# An antibody Fv against an actinomycete sigma factor, mutation by mutation

The target is a sigma factor from Actinomycetes, possibly a single domain of it. Sigma factors guide bacterial RNA polymerase to promoters.

Target sequence: MADRAIFQDFVVARSDRLLRFAYLLTHDWATAEDLLQESLAKAWFAWPGIDEPEAYVRRVLITTYTGVPVANSENPTDIALNCGY

The binder is an antibody Fv, a VH paired with a VL. Residues are numbered sequentially along each chain, not by an antibody scheme.

Starting design: VH: DVQLQESGPSLVKPSQTLSLTCSVTGDSIEYSTWSWIRKFPGNRLEYMGFVIYEPFPGYNPSLKSRISITRDTSKNQYYLDLNSVTTEDTATYYCANDEDYYWGQGTLVTVSA VL: DIVLTQSPATLSVTPGNSVSLSCRASQSVRSHLHWYQQKSHESPRLLIKYATTRESGIPSRFSGSGSGTDFTLSINSVETEDFGMYFCQQGRNLPFTFGGGTKLEIK

Predicted structure:
Amino acid sequence: MADRAIFQDFVVARSDRLLRFAYLLTHDWATAEDLLQESLAKAWFAWPGIDEPEAYVRRVLITTYTGVPVANSENPTDIALNCGY
Amino acid sequence: DVQLQESGPSLVKPSQTLSLTCSVTGDSIEYSTWSWIRKFPGNRLEYMGFVIYEPFPGYNPSLKSRISITRDTSKNQYYLDLNSVTTEDTATYYCANDEDYYWGQGTLVTVSA
Amino acid sequence: DIVLTQSPATLSVTPGNSVSLSCRASQSVRSHLHWYQQKSHESPRLLIKYATTRESGIPSRFSGSGSGTDFTLSINSVETEDFGMYFCQQGRNLPFTFGGGTKLEIK
Repeated sequence: MADRAIFQDFVVARSDRLLRFAYLLTHDWATAEDLLQESLAKAWFAWPGIDEPEAYVRRVLITTYTGVPVANSENPTDIALNCGY
Repeated sequence: DVQLQESGPSLVKPSQTLSLTCSVTGDSIEYSTWSWIRKFPGNRLEYMGFVIYEPFPGYNPSLKSRISITRDTSKNQYYLDLNSVTTEDTATYYCANDEDYYWGQGTLVTVSA
Repeated sequence: DIVLTQSPATLSVTPGNSVSLSCRASQSVRSHLHWYQQKSHESPRLLIKYATTRESGIPSRFSGSGSGTDFTLSINSVETEDFGMYFCQQGRNLPFTFGGGTKLEIK
């Protein structure tokens, strides 16, 4: 409950910035919206372990869009997979 | 705090390549959007392009055949290369962060024979 | 490319009076309109983002309004440090574009 409220506050405060970043990555607003939704879902499941959430979401946007896994690092996707993804 | 500093030559001859460096301190460039913007004499501003992740930069179509924006995360720097310059490329060049709207101080580049 | 037309080109004002600066877009940019101030020999400074959101550290005498194609920057009780150039920028469609600017000068 508290973690969900903190995540929702983060999304509200940063959504315009993150959507702009997704648009710059995809060059298309509809694709950017879909990409951001997918990336925020991953961040939701990793939320308890995220130290710098905006930087984390930007990394997820890039890796999700390019299809390039996060190599040789603490992979946030592993946290999402543990939560049933 | 994040600081951006442009560096490079102040004078470039026509037909040469204009090459500038933006040095970033106070944050990593790896997962952010880094852009180049120029201001012509007469106060007209032009968004030149950006880089997030190589090899996928985005360029203003007016410059696409001449522009390259690259980065080196190990030096925390990103770069502008503008080929085949003319006197119409004389401008003050700024590097900028697109997430938090930080701008460098700008560097005047004059293209002259 | 989306053309942003700023008017007037020059605005002369006595300190203490209020002014409004206009920016019109050639097509809808929704709320993706940002306002910058640039004083002589300085880099641009963001004042207002997304049409209405004042950037941290910007005095409350600055406010933005509008959406779609018509936008206004208002300065209530202009102070001497406010003189300089003002630019709007759209962030809706690549390539992002700037208006031609309004020069705010002392009357």

The site lies mostly on target helices. It mixes greasy and aromatic residues (Phe21, Tyr23, Leu24, Leu25, Trp29, Ile62) with positive charge from Arg17, Arg20, Arg58 and Arg59. His27 and Val70 sit in loops.

All structures and binding outcomes here are computed, not measured, and experiments could disagree. Each round applies its mutations to the current lead, the best design so far.

## Round 1: VH E99K and VL N93G

This round combines E99K in CDR-H3 of VH with N93G in CDR-L3 of VL. As far as predicted binding goes, the pair is strongly detrimental, and the starting design remains the current lead. In that lead, VH Glu99 makes a backbone hydrogen bond to target Arg17 and packs against Phe21 and Arg58, while VL Asn93 has only slight contact with Tyr23 and Trp29. The variant has no reliable modelled pose. Lysine probably suits this spot poorly because it brings positive charge towards arginines.

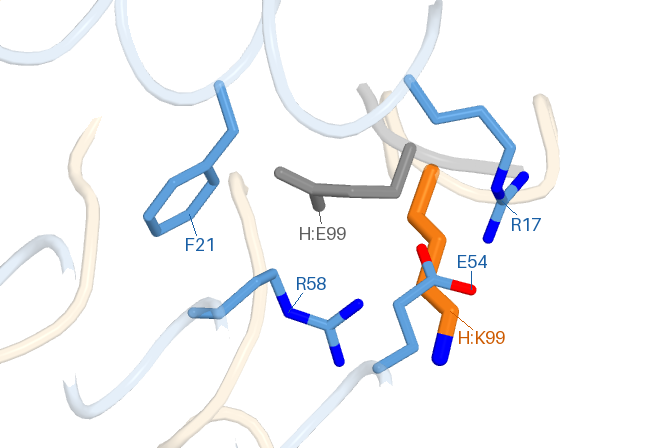
Old side chain in gray and new one in orange for VH E99K, laid onto the earlier pose, with target Arg17, Phe21, Glu54 and Arg58 in blue. Each close-up shows one of several predicted models, with close polar atoms joined by dashes; some don't hold up in repeat predictions, and the text doesn't count them.

## Round 2: VH Y31D and F50A

Here Y31D in CDR-H1 joins F50A in CDR-H2. My read on the pair is a probable loss in predicted affinity, so both are dropped. Asp31 keeps the backbone hydrogen bond to target Arg58 and gains a salt bridge with Arg59, but gives up Tyr31's packing on Ile62. Ala50 loses Phe50's packing on Leu24. The new charge contact evidently doesn't offset the pair's cost, perhaps because alanine is too small to replace the aromatic ring.

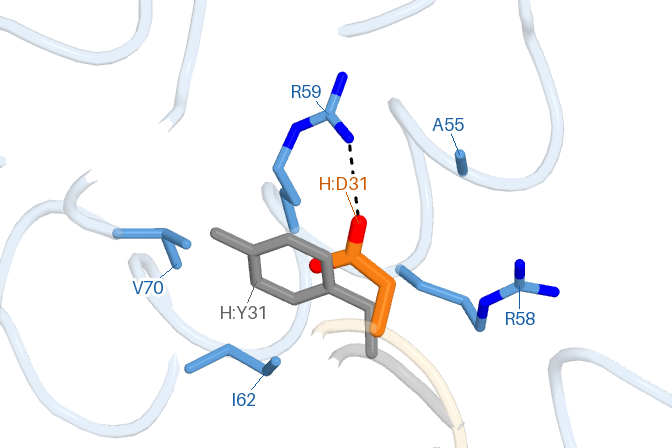
VH Y31D beside target Ala55, Arg58, Arg59, Ile62 and Val70.

## Round 3: VH S32E and D100S

The mutations are S32E in CDR-H1 and D100S in CDR-H3. In silico, together they should lower affinity for the target substantially, and the current lead is unchanged. In it, Ser32 hydrogen-bonds to target Arg58 and Asp100 forms a salt bridge with Arg17. No trustworthy pose shows what replaces these contacts. Serine carries no charge, so losing the Arg17 salt bridge is a plausible part of the cost.

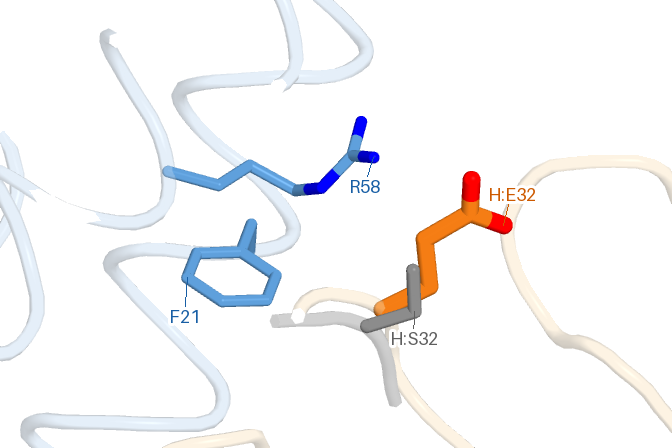
VH S32E laid onto the earlier pose, near target Phe21 and Arg58.

## Round 4: VH F50D and D100W

F50D in CDR-H2 is paired with D100W in CDR-H3. The pair is predicted to weaken binding severely, and it is not kept. Phe50 packs on target Leu24 in the current lead, and Asp100 pairs with Arg17. The model gives no dependable placement for either replacement. The likely problem is mismatched chemistry: a charge is offered to a greasy leucine, and a neutral ring to an arginine.

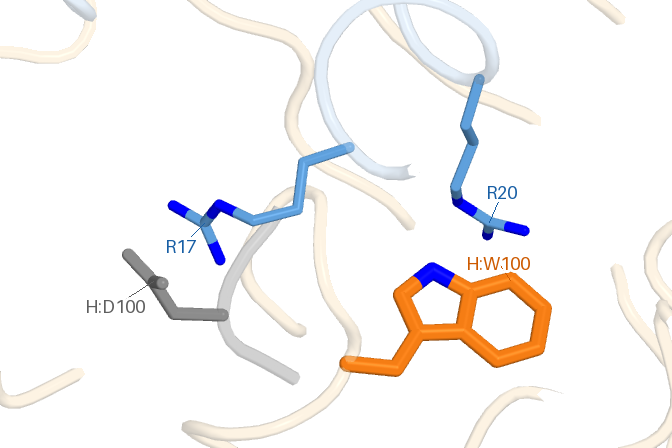
VH D100W laid onto the earlier pose, near target Arg17 and Arg20.

## Round 5: VH E99Q and Y101E

Both mutations, E99Q and Y101E, fall in CDR-H3. It seems that the pair, placed in the current lead, is highly unfavorable to predicted binding, so the lead stands. Glu99 contacts target Arg17, Phe21 and Arg58 before the change, whereas Tyr101 only grazes Arg20. The variant's pose is too uncertain to read. Glutamine is close to glutamate in size but neutral, so the missing negative charge may matter among these arginines.

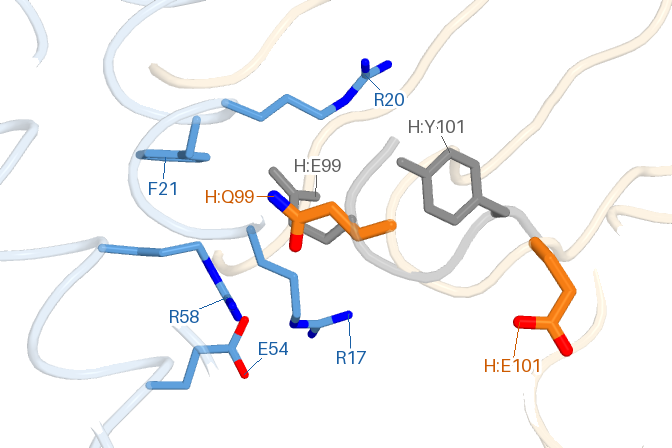
VH E99Q and Y101E laid onto the earlier pose, with target Arg17, Arg20, Phe21, Glu54 and Arg58.

## Round 6: VH I52T and G58D

Two CDR-H2 mutations, I52T and G58D, are tried together. As far as predicted binding goes, they are detrimental, and neither is carried forward. Ile52 packs on target Phe21, Leu24, Leu25 and Ile62; Thr52 keeps only faint contact with Phe21 and Leu25. Asp58 gains a hydrogen bond to His27 and packs on it. Elsewhere, Asp98 loses its salt bridge with Arg20. Threonine's smaller, more polar side chain probably fills the greasy patch less well.

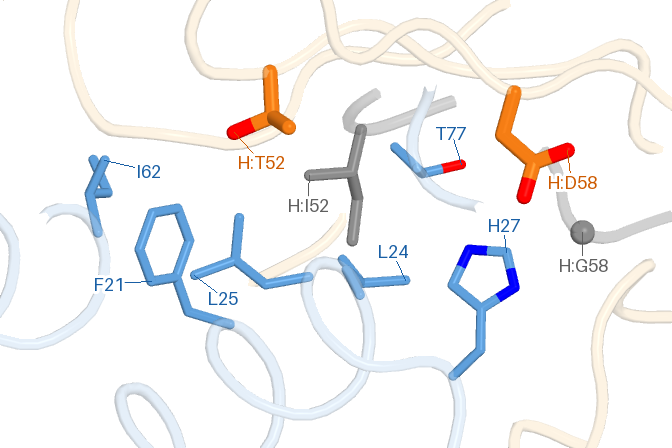
VH I52T and G58D, with target Phe21, Leu24, Leu25, His27, Ile62 and Thr77.

## Round 7: VL H32V and F96L

The VL mutations are H32V in CDR-L1 and F96L in CDR-L3. My read is a probable large loss in predicted affinity, leaving the current lead in place. His32 packs on target Trp29, and Phe96 packs on Arg20, Tyr23 and Leu24. The variant has no firm pose, so its own contacts cannot be judged. Both changes remove an aromatic side chain, which may be what hurts.

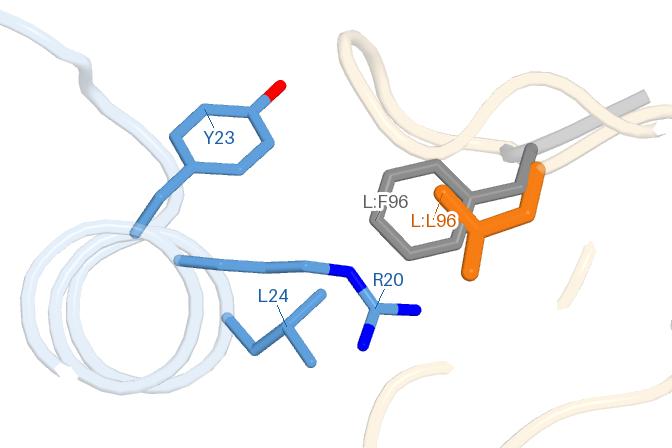
VL F96L near target Arg20, Tyr23 and Leu24.

## Round 8: VL R92M and L94M

R92M and L94M both alter CDR-L3. In silico, the pair should lower affinity for the target, and the lead is retained. Met92 keeps its backbone hydrogen bond and packing at target Trp29 but loses the backbone bond to Tyr23. Met94 loses its own backbone bond to Tyr23 and most of Leu94's packing across Tyr23, Leu24 and His27. This weaker hold around Tyr23 is a reasonable explanation.

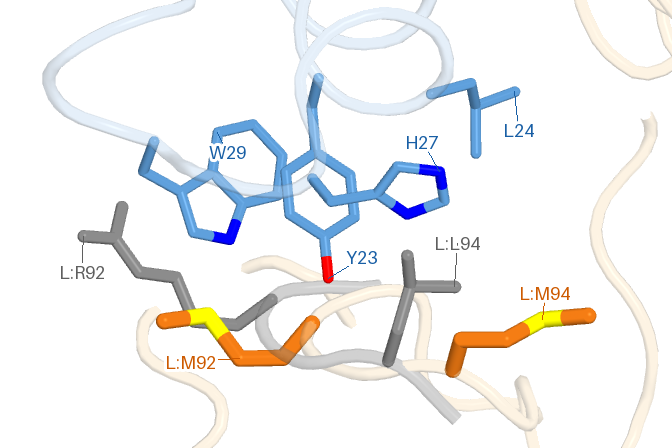
VL R92M and L94M around target Tyr23, Leu24, His27 and Trp29.

## Round 9: VH Y53F and G58F

CDR-H2 receives Y53F and G58F. The pair is predicted to weaken binding, so Tyr53 and Gly58 are kept. Tyr53 packs on target Ile62, and Gly58 only brushes His27. With no settled pose for the variant, the contacts don't explain the result. Phe58's large side chain, where glycine has none, is one possible cause.

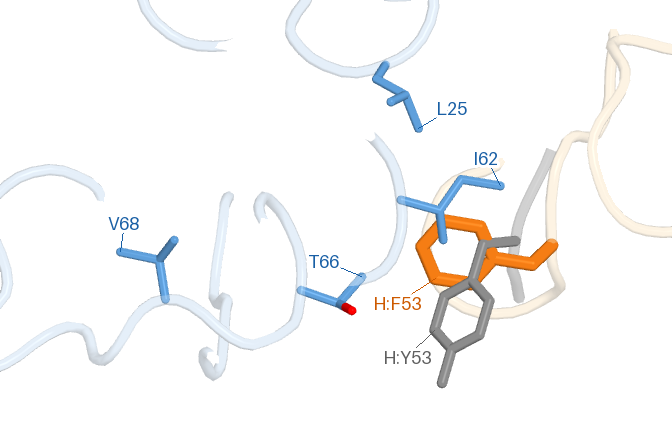
VH Y53F near target Leu25, Ile62, Thr66 and Val68.

## Round 10: VH F50L and Y101N

F50L in CDR-H2 accompanies Y101N in CDR-H3. It seems that this pair is unfavorable to predicted binding in the current lead, and it is set aside. Leu50 still packs on target Leu24, while Asn101 loses Tyr101's slight touch on Arg20. Backbone hydrogen bonds from VH Asp98 to Arg20 and from VL Arg92 to Tyr23 also disappear. Which mutation causes these losses is unclear.

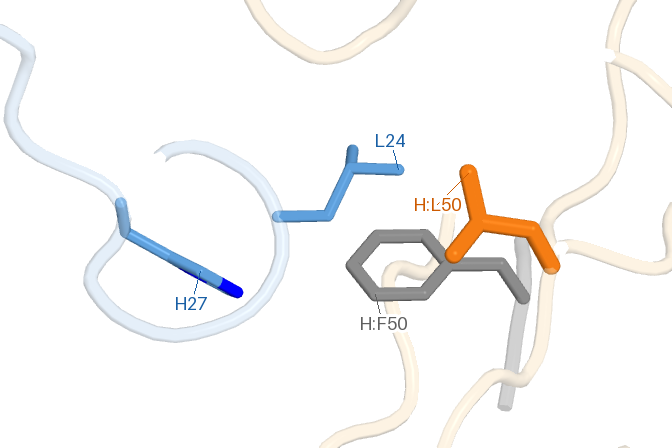
VH F50L near target Leu24 and His27.

## Round 11: VH F56Y and P57T

Neighbouring CDR-H2 residues change through F56Y and P57T. As far as predicted binding goes, the pair is beneficial, and it becomes part of the current lead. Neither original residue has a steady target contact. Tyr56 now packs on target Leu25, Tyr65 and Thr66, and Thr57 makes a backbone hydrogen bond to His27. These new contacts plausibly outweigh the loss of Glu99's packing on Arg58.

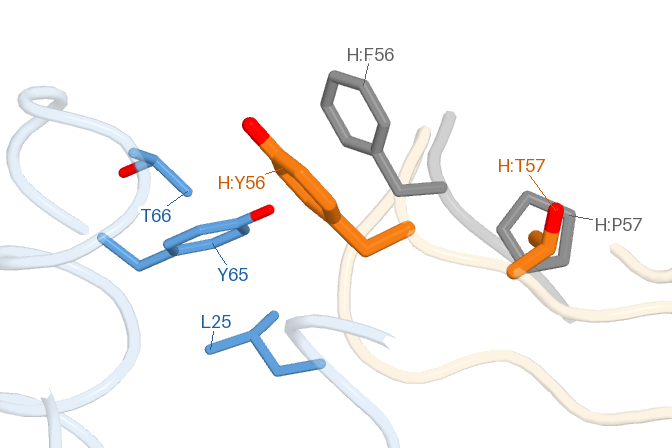
VH F56Y and P57T, with target Leu25, Tyr65 and Thr66.

## Round 12: VH T33A and Y101E

T33A in CDR-H1 is combined with Y101E in CDR-H3, on top of Tyr56 and Thr57. My read is a probable gain in predicted affinity, so both mutations join the lead. Ala33 packs on target Phe21 instead of Leu24, while Glu101 has no steady contact. Around them, Glu99 gains a salt bridge with Arg17, and Asp98's salt bridge moves from Arg20 to Arg58. Hydrogen bonds from Tyr31 and Ser32 to Arg58 are lost. Better charge pairing may explain the gain, though neither mutation can claim it alone.

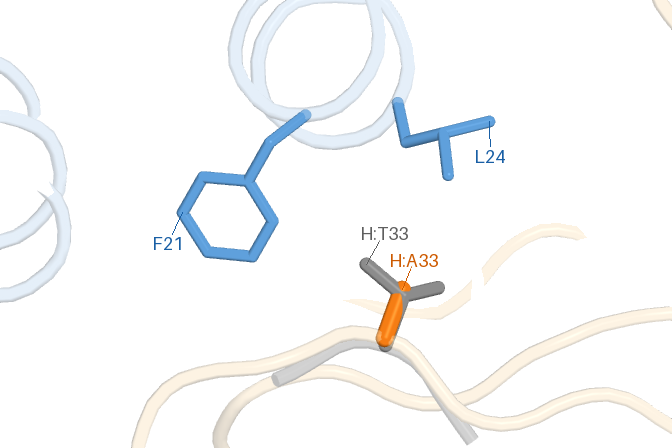
VH T33A near target Phe21 and Leu24.

## Round 13: VL G91I and L94I

CDR-L3 now takes G91I and L94I. In silico, the pair should lower affinity for the target, and the lead keeps Gly91 and Leu94. Ile91 gains a backbone hydrogen bond to target Arg20 and packs on it. Ile94 keeps its bond to Tyr23 but no longer packs on Leu24. Several VH acids also change arginine partners. With contacts both gained and lost, the model doesn't show a clear cause.

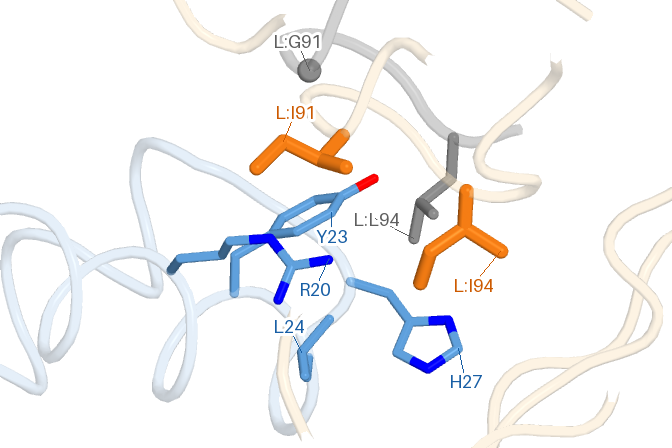
VL G91I and L94I around target Arg20, Tyr23, Leu24 and His27.

## Round 14: VL R92K and F96T

R92K and F96T return to CDR-L3. The pair is predicted to weaken binding greatly, and it is discarded. Lys92 preserves Arg92's listed contacts with target Tyr23 and Trp29. Thr96, however, barely meets Arg20 and loses Phe96's packing on Tyr23 and Leu24. The whole pose also shifts, and Thr57 loses its backbone bond to His27. The missing aromatic bulk at position 96 is the likelier weakness.

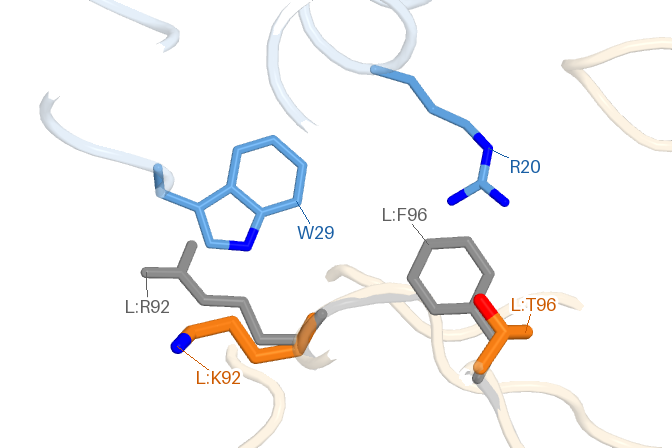
VL R92K and F96T, with the old binder laid onto the new pose, near target Arg20 and Trp29.

## Round 15: VH Y53L and D98E

Y53L in CDR-H2 is tested with D98E in CDR-H3. It seems that the pair is favorable to predicted binding in the current lead, and both mutations are adopted. Leu53 packs on target Ile62, which Tyr53 only lightly touches in this lead. Glu98 keeps the backbone bond to Arg20 and the salt bridge with Arg58, and adds packing on Phe21. Glutamate's longer side chain may help it serve both neighbours, but the two mutations are not separated.

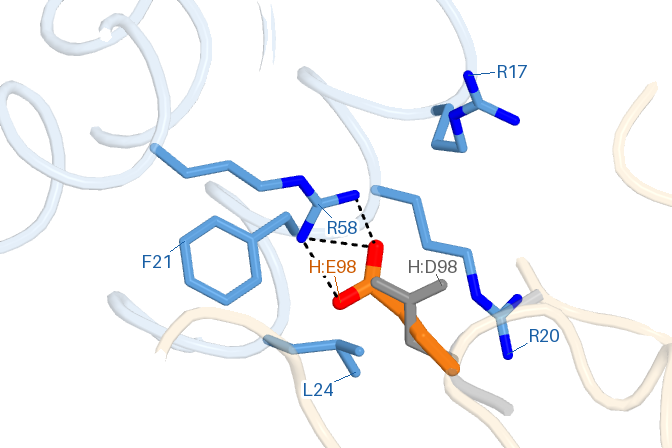
VH D98E among target Arg17, Arg20, Phe21, Leu24 and Arg58.

## The final design

The last lead is the best overall, with predicted binding far better than the start. It carries T33A, Y53L, F56Y, P57T, D98E and Y101E, all in VH.

Final design: VH: DVQLQESGPSLVKPSQTLSLTCSVTGDSIEYSAWSWIRKFPGNRLEYMGFVILEPYTGYNPSLKSRISITRDTSKNQYYLDLNSVTTEDTATYYCANEEDEYWGQGTLVTVSA VL: DIVLTQSPATLSVTPGNSVSLSCRASQSVRSHLHWYQQKSHESPRLLIKYATTRESGIPSRFSGSGSGTDFTLSINSVETEDFGMYFCQQGRNLPFTFGGGTKLEIK

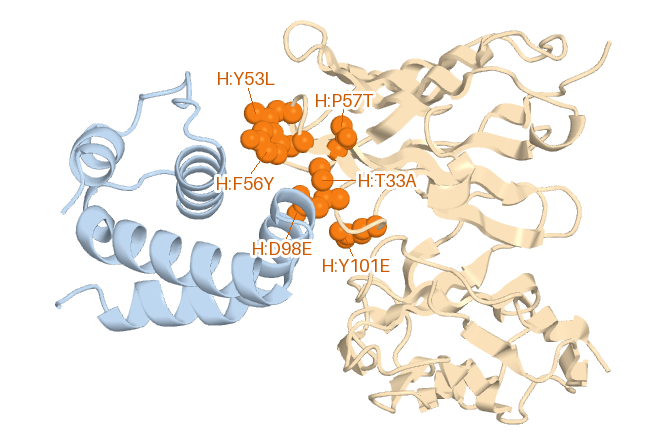
The whole final complex, target in pale blue and binder in pale orange, with side chains that differ from the start as orange spheres.

## What this target wants from a binder

The predictions favor acidic side chains at VH 98, 99 and 100, facing target Arg17, Arg20 and Arg58. Replacing Glu99 or Asp100 with a neutral residue, or Glu99 with lysine, always accompanies a large predicted loss, though always alongside another mutation. Extra acid is no cure-all: Y101E appears in one failing pair and one successful pair, in different backgrounds.

CDR-H2 needs greasy contact. Phe50 is the safest choice against Leu24, since alanine, aspartate and leucine all appear in weaker pairs. Ile52 suits the patch around Phe21, Leu24 and Leu25, and Leu53 suits Ile62. Tyr56 and Thr57 extend the contact towards Tyr65, Thr66 and His27. Gly58 is best left alone, as both replacements tried there come with losses.

In VL, the predictions favor aromatic Phe96 against Arg20, Tyr23 and Leu24, with Leu94 beside Tyr23 and His32 against Trp29. Arg92 is also worth keeping, although its own contribution is never isolated. The main things to avoid are positive or neutral replacements for the key acids, and small or polar ones in the greasy patches.